Client: The target is a CBM6 domain-containing protein from Halobacteria, possibly just one domain of it: MSHRANYATLYLGVQLAPERRVLDLDWATNVGDTTDVYEFEVPTDDAQDAYVGLQAFDVGEYGHEIEVNGEPLSGFDIPPNDGWQYWVDTLTDVTLREGTNTLRIRRDPDSRDAFAVGTVTVHWKEPDGSI

The starting binder is an antibody Fv: VH: QVQLVQSGAEVKKPGSSVKVSCKASGGIFRHYGTSWVRQAPGQGLEWMGGIFPLVDYTNYAQKFQGRVTITADESTSTAYMELSSLRSEDTAVYYCARNKMGIDSLGIIQFLYSNIWGQGTTVTVSS VL: QSALTQPASVSASPGQSITISCTGTSSNVGYSDSVSWYQQHPGKAPKLLIFDVDWQKSGVSHRFSGSKSGNTASLTISGLQAEDEADYYCASDTDDGRFVFGTGTKVTVL

In silico complex, binder last:
């Protein structure tokens, strides 16, 4: 059975910051502890080997979460880094479903950390029905 | 939600050892420290030591150096505290707590604060 | 590292404010940007109230506030209520890679 790579791209462009620590970034509106729910489409009920990548800026602490379909990703924890980073990890505990899937990012509310998120991508492989 | 669940109460004789476990659920175990804190009856909180698996770091309060051993098993997300050569004054409630960790500009490991606590384990030492 | 010094007890009437001091050294409170405060009711585990000197944990009332100057941190409880009757501990990281608690303060609501 043939498979092909597929993906979705989500343009967040926000920061998650407590009011006292809002980053001076013209391009990133502060959303507080939690982003809006972002939707993406998966054209199959047989998505496999899924992984997520994200651009993150000025992550100071561990403990922030990414939720897919309402579930926090087990084993996903963005490492601290000054400035921009691109972080990638697998979706081992979450099943992508045919149709609308959701993504949301949460800041650790028991932390003073403030960070920004640029673009998020979700990748999977799917059965190749035709070209 | 992160939770810390400790092993059950123990009754021990002087001169023996006790080993208390602390199992974490949720979060990435190696990215946080685990502190061990005891409280004798009617007394205050006393930090015994802690472990930070990410960088293989363990440290102890001077008072307990040589009697306490703190270890962690990342595969089971479980920390352990073993206190040897028990005396009656070691009768206490023993807590584990998850610590947010830092590293300062000189490379000093920092136990910043304990944000989640286990339920406590009562250890009674009597002859 | 010796325990951080706190008053043994403090009492006040409902609605009043109290302040609990936590005095250490340049090797702990003076070094730290992360002094924390814990509340403990009888028979229960401690719970975090304030982290990083003056940040309330989620769900903690803004009646609890923290500050620090030099080697002394302070917890202020305003609008004192019956449920605030408990033991309170400060804690600090240290410049030798350790953690240290204060001696504890019993708060009594009269």

Where does it sit?

Consultant: Mostly on loops. The heavy chain (HC) meets an acidic surface around E61, Y62, D77 and D108, while the light chain (LC) reaches P18, R20, D110 and R112. Binder residues carry HC or LC, the others are the target's, and numbering is sequential along each chain. Every structure and effect on binding here is computed, not measured.

Client: Is the HC H31R variant predicted to bind more tightly than the starting design?

Consultant: No, less tightly. In CDR-H1, HC H31 rests against Y62 and D77 and hydrogen-bonds to D77. Arginine could pair with that acid but may be too long. Its placement is uncertain, so the start remains the parent, our best design so far.

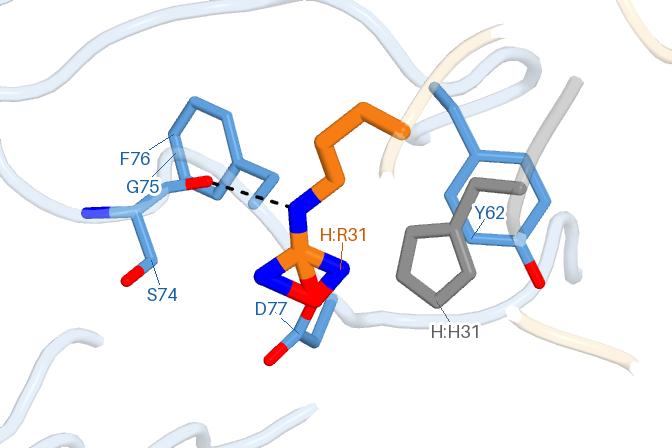
HC H31R near Y62 and D77, with the old side chain gray, the new one orange and target residues blue. Throughout, dashed lines are the polar contacts of just the one model drawn; the discussion ignores those that don't recur across predictions.

Client: Is LC F51E with LC D54N a predicted improvement on the parent?

Consultant: No, a large step backward, with no reliable pose. Framework residue LC F51 lies against D110 and S111, where glutamate could be repelled. In CDR-L2, LC D54 forms a salt bridge with R20 that asparagine cannot. Either swap could be responsible.

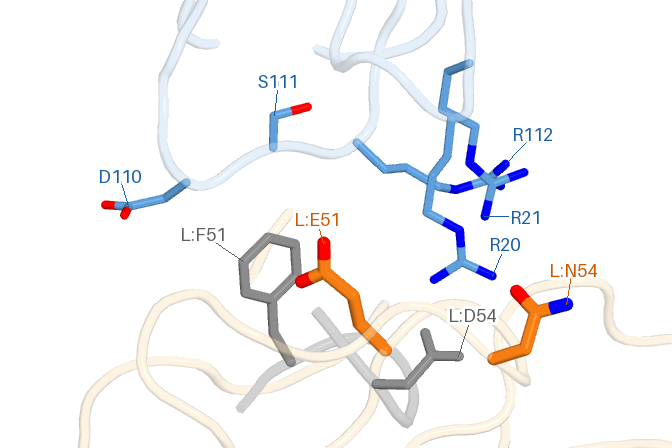
LC F51E and LC D54N near R20, D110 and S111.

Client: Would HC G102S with HC N115M change the predicted binding?

Consultant: Yes, it strengthens, and both swaps enter the parent. Neither CDR-H3 position touches the target consistently before or after, so contacts don't explain the gain, and neither swap can take sole credit.

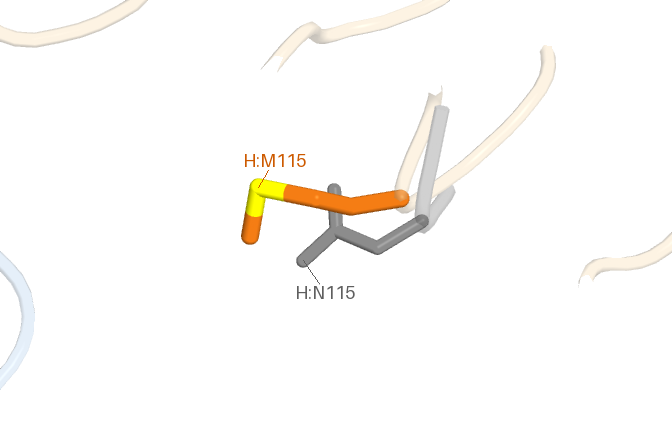
HC N115M, with no target residue close enough to draw.

Client: Does LC W55M bind more tightly in the model?

Consultant: No, far less tightly. This CDR-L2 tryptophan lies against P18, R20, R21 and R112. A broad aromatic face suits proline and arginine, and flexible methionine probably cannot cover them. The variant has no dependable placement.

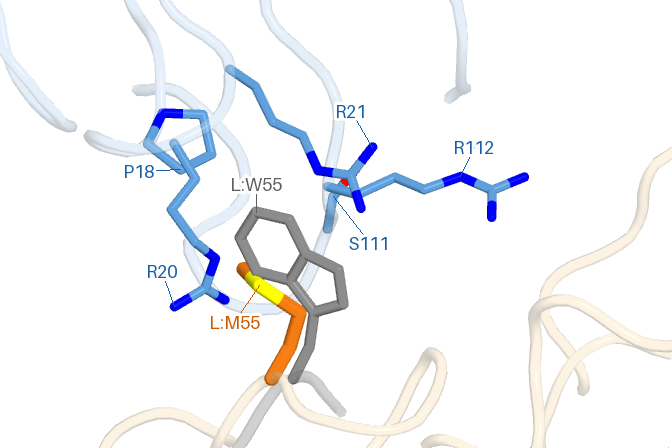
LC W55M near P18, R20, R21 and R112.

Client: Is HC K100H expected to improve on the parent?

Consultant: Yes, and it is carried forward. In CDR-H3, the lysine forms salt bridges with E61 and D108 and hydrogen-bonds to the Y62 backbone. Histidine rests on D110 instead. The binder shifts, taking HC I28 from G75 and D77 to E65, P72 and S74. A better overall fit may outweigh the lost charge pairs.

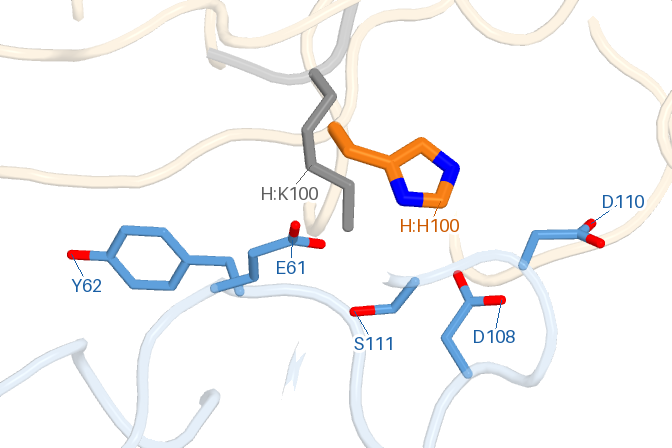
HC K100H near E61, D108 and D110.

Client: Would HC S102F make a difference to predicted binding?

Consultant: Yes, it becomes much weaker. In the current parent, HC S102 hydrogen-bonds to the G60 backbone. Phenylalanine has no hydroxyl and may crowd the loop, though its position is unresolved.

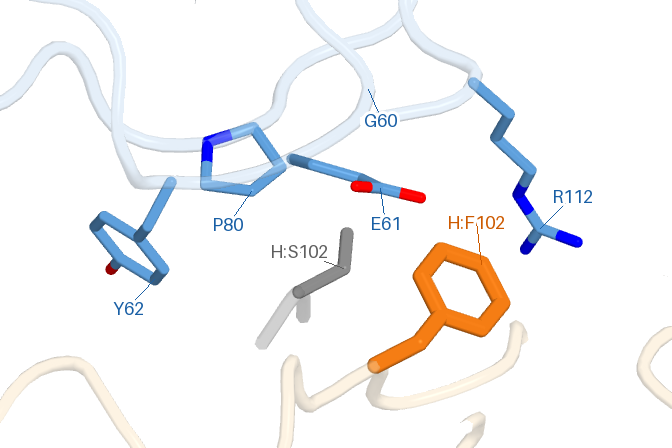
HC S102F near G60, E61 and Y62.

Client: Is HC F52I predicted to bind more tightly?

Consultant: No, much less tightly. The CDR-H2 phenylalanine sits against Y62, and isoleucine loses that contact. The binder shifts, returning HC I28 to G75, F76 and D77. The pairing of aromatic rings may help hold the orientation.

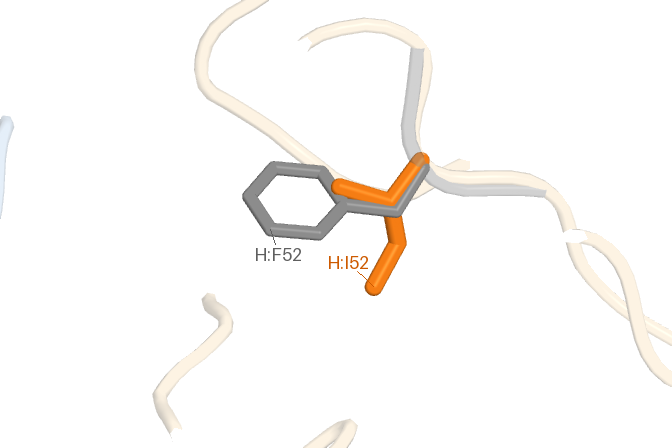
HC F52I, with the old binder laid onto the new pose and no target residue close enough to draw.

Client: Does the model rate HC I103K an improvement?

Consultant: Yes, and it becomes the parent. This CDR-H3 isoleucine touches Y62 and P80, while lysine keeps only P80. Elsewhere, LC W55 gains contact with R112, but HC I28 leaves P72, and LC D52 loses a salt bridge with R21 and nears the like-charged E61. Positive charge may suit this acidic target, but these mixed changes give no clear explanation.

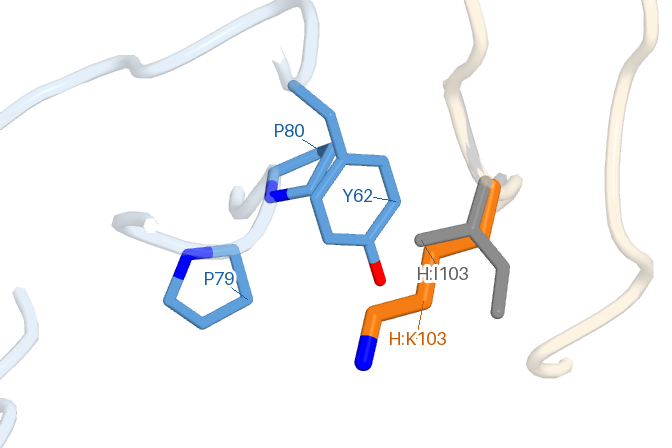
HC I103K near Y62, P79 and P80.

Client: Would HC H100I alter the expected binding?

Consultant: Yes, it weakens greatly. HC H100 now hydrogen-bonds to E61 as well as touching D110, whereas isoleucine merely rests against E61. Hydrogen bonds from HC Y113 to E61 and from HC H31 to the S74 and F76 backbone also disappear. This acidic spot seems to need a polar partner.

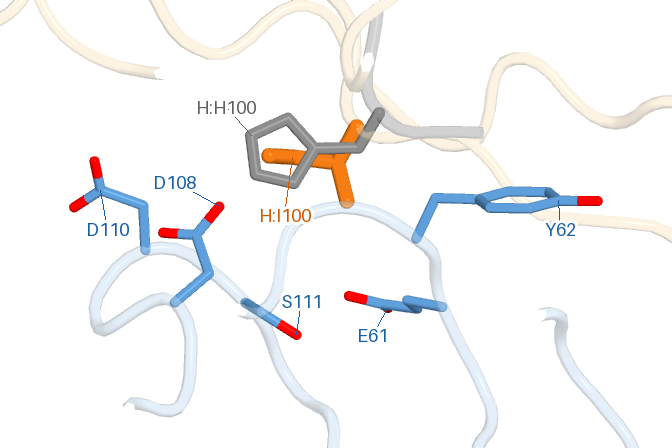
HC H100I near E61 and D110.

Client: Is tighter binding predicted for HC Y32D?

Consultant: No, far looser, without a trustworthy pose. The CDR-H1 tyrosine lies against G63 and hydrogen-bonds to its backbone and to D108. Aspartate is probably too short, and brings negative charge toward another acid.

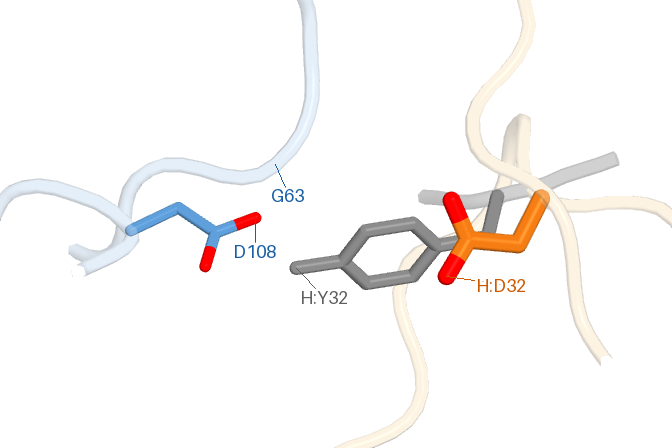
HC Y32D near G63 and D108.

Client: Is HC L54T a predicted improvement?

Consultant: No, a major setback. In CDR-H2, leucine contacts Y62 and D77, while threonine only grazes D77. HC I28 and HC H31 also lose their contacts with S74, and HC H31 its packing against D77. Leucine's nonpolar reach may support both loops.

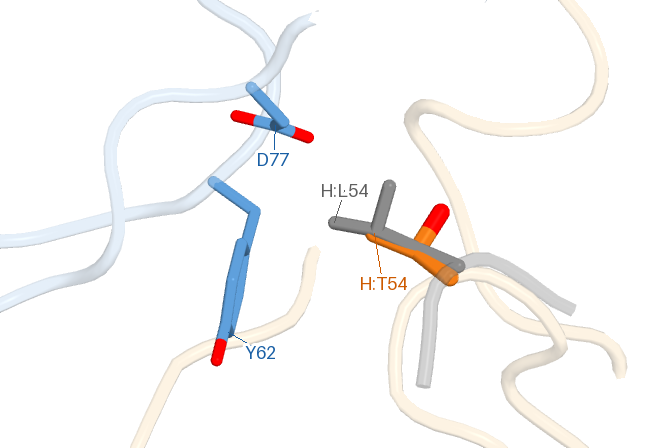
HC L54T near Y62 and D77.

Client: Would HC Y113L bind any differently in the model?

Consultant: Yes, much more weakly. This CDR-H3 tyrosine both leans on E61 and hydrogen-bonds to it. Leucine has neither ring nor hydroxyl, and with its pose uncertain, either loss could matter.

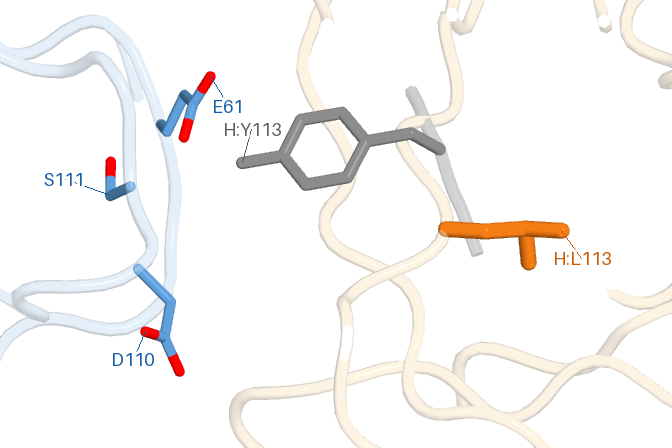
HC Y113L near E61, D110 and S111.

Client: Is HC H31N expected to bind more tightly?

Consultant: No, less tightly. Asparagine keeps the contact with D77 but loses histidine's hydrogen bonds to the S74 and F76 backbone, and HC I28 leaves S74. Since arginine also falls short, histidine's shape may matter more than polarity alone.

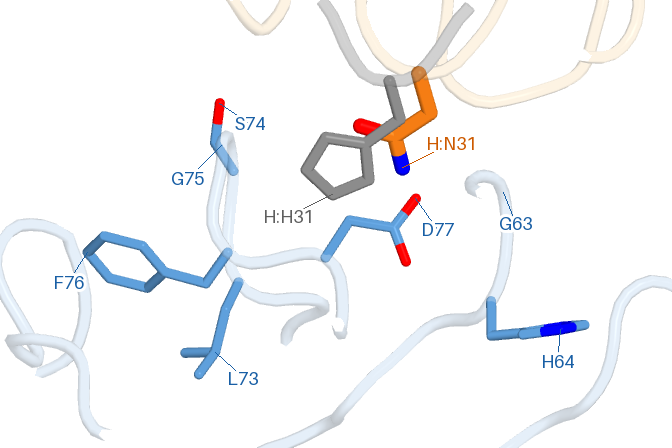
HC H31N near S74, F76 and D77.

Client: Does LC W55D improve on the parent in the predictions?

Consultant: No, it is a step backward. Aspartate forms salt bridges with R20 and R21 but gives up tryptophan's packing against them, P18 and R112. The drop is milder than methionine's from an earlier parent, so charge pairing may partly make up for the ring.

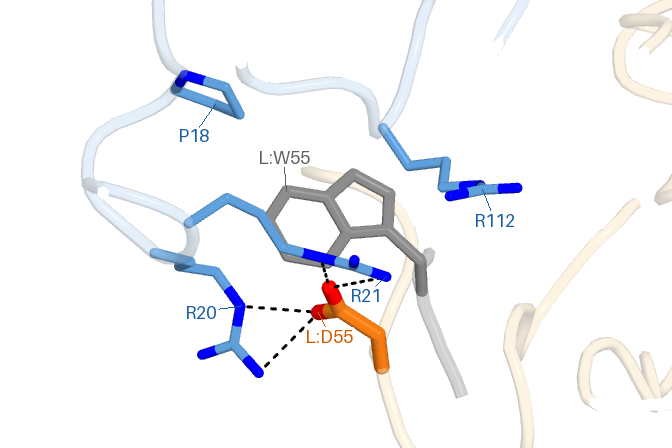
LC W55D near P18, R20, R21 and R112.

Client: Would HC S102L change the computed binding?

Consultant: Yes, it is far weaker, and the binder has no convincing placement. Like phenylalanine, leucine is bulky and cannot make serine's hydrogen bond to G60, which suggests a preference for something small and polar.

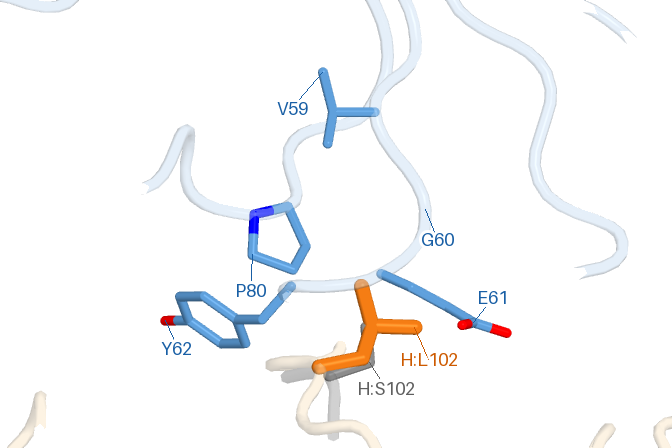
HC S102L near G60, E61 and Y62, with the variant laid onto the earlier design's pose.

Client: Is HC R30N predicted to bind more tightly?

Consultant: Yes, more tightly, and the swap is kept. The CDR-H1 arginine only brushes S74 and G75, and asparagine brushes S74. Next door, HC H31 gains a hydrogen bond to the H64 backbone, so the benefit may be indirect.

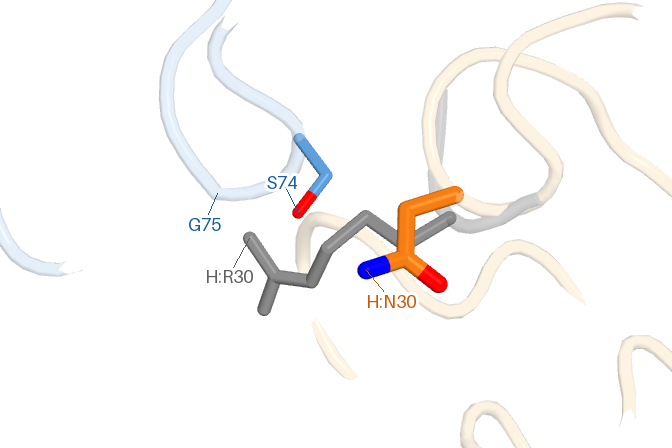
HC R30N near S74 and G75.

Client: Which design is best overall?

Consultant: The one combining HC R30N, HC K100H, HC G102S, HC I103K and HC N115M, with the light chain unchanged. It has a confidently modelled interface and is predicted to bind far better than the start: VH: QVQLVQSGAEVKKPGSSVKVSCKASGGIFNHYGTSWVRQAPGQGLEWMGGIFPLVDYTNYAQKFQGRVTITADESTSTAYMELSSLRSEDTAVYYCARNHMSKDSLGIIQFLYSMIWGQGTTVTVSS VL: QSALTQPASVSASPGQSITISCTGTSSNVGYSDSVSWYQQHPGKAPKLLIFDVDWQKSGVSHRFSGSKSGNTASLTISGLQAEDEADYYCASDTDDGRFVFGTGTKVTVL

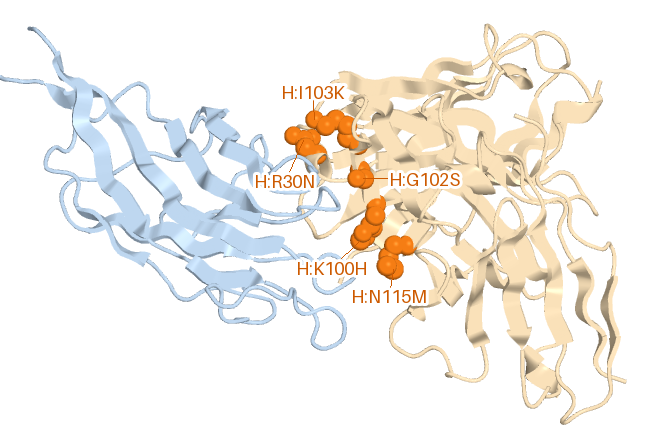
The final complex, with the target pale blue, the binder pale orange and side chains that differ from the start as orange spheres.

Client: What does this target want from a binder?

Consultant: The predictions favor uncharged hydrogen-bonding rings against its acids and exposed backbone. HC H31 reaches D77 and the backbone of H64, L73, S74 and F76. HC Y32 meets G63 and D108, and HC H100 and HC Y113 share E61.

Around Y62 they favor aromatic HC F52 and nonpolar HC L54, and over P18, R20 and R112, the broad ring of LC W55. Small, polar HC S102 suits the G60 backbone. HC K103 and HC N30 help for less certain reasons. HC M115, which ends up against D110, is never tested alone, nor are LC F51 and LC D54.

The predictions argue against bulk at HC 102, a nonpolar side chain at HC 100, a shorter one at HC 54, and replacing the interface rings tested here. Salt bridges are no guarantee of a gain: the HC K100H round improves while losing them, and the LC W55D round worsens while adding them.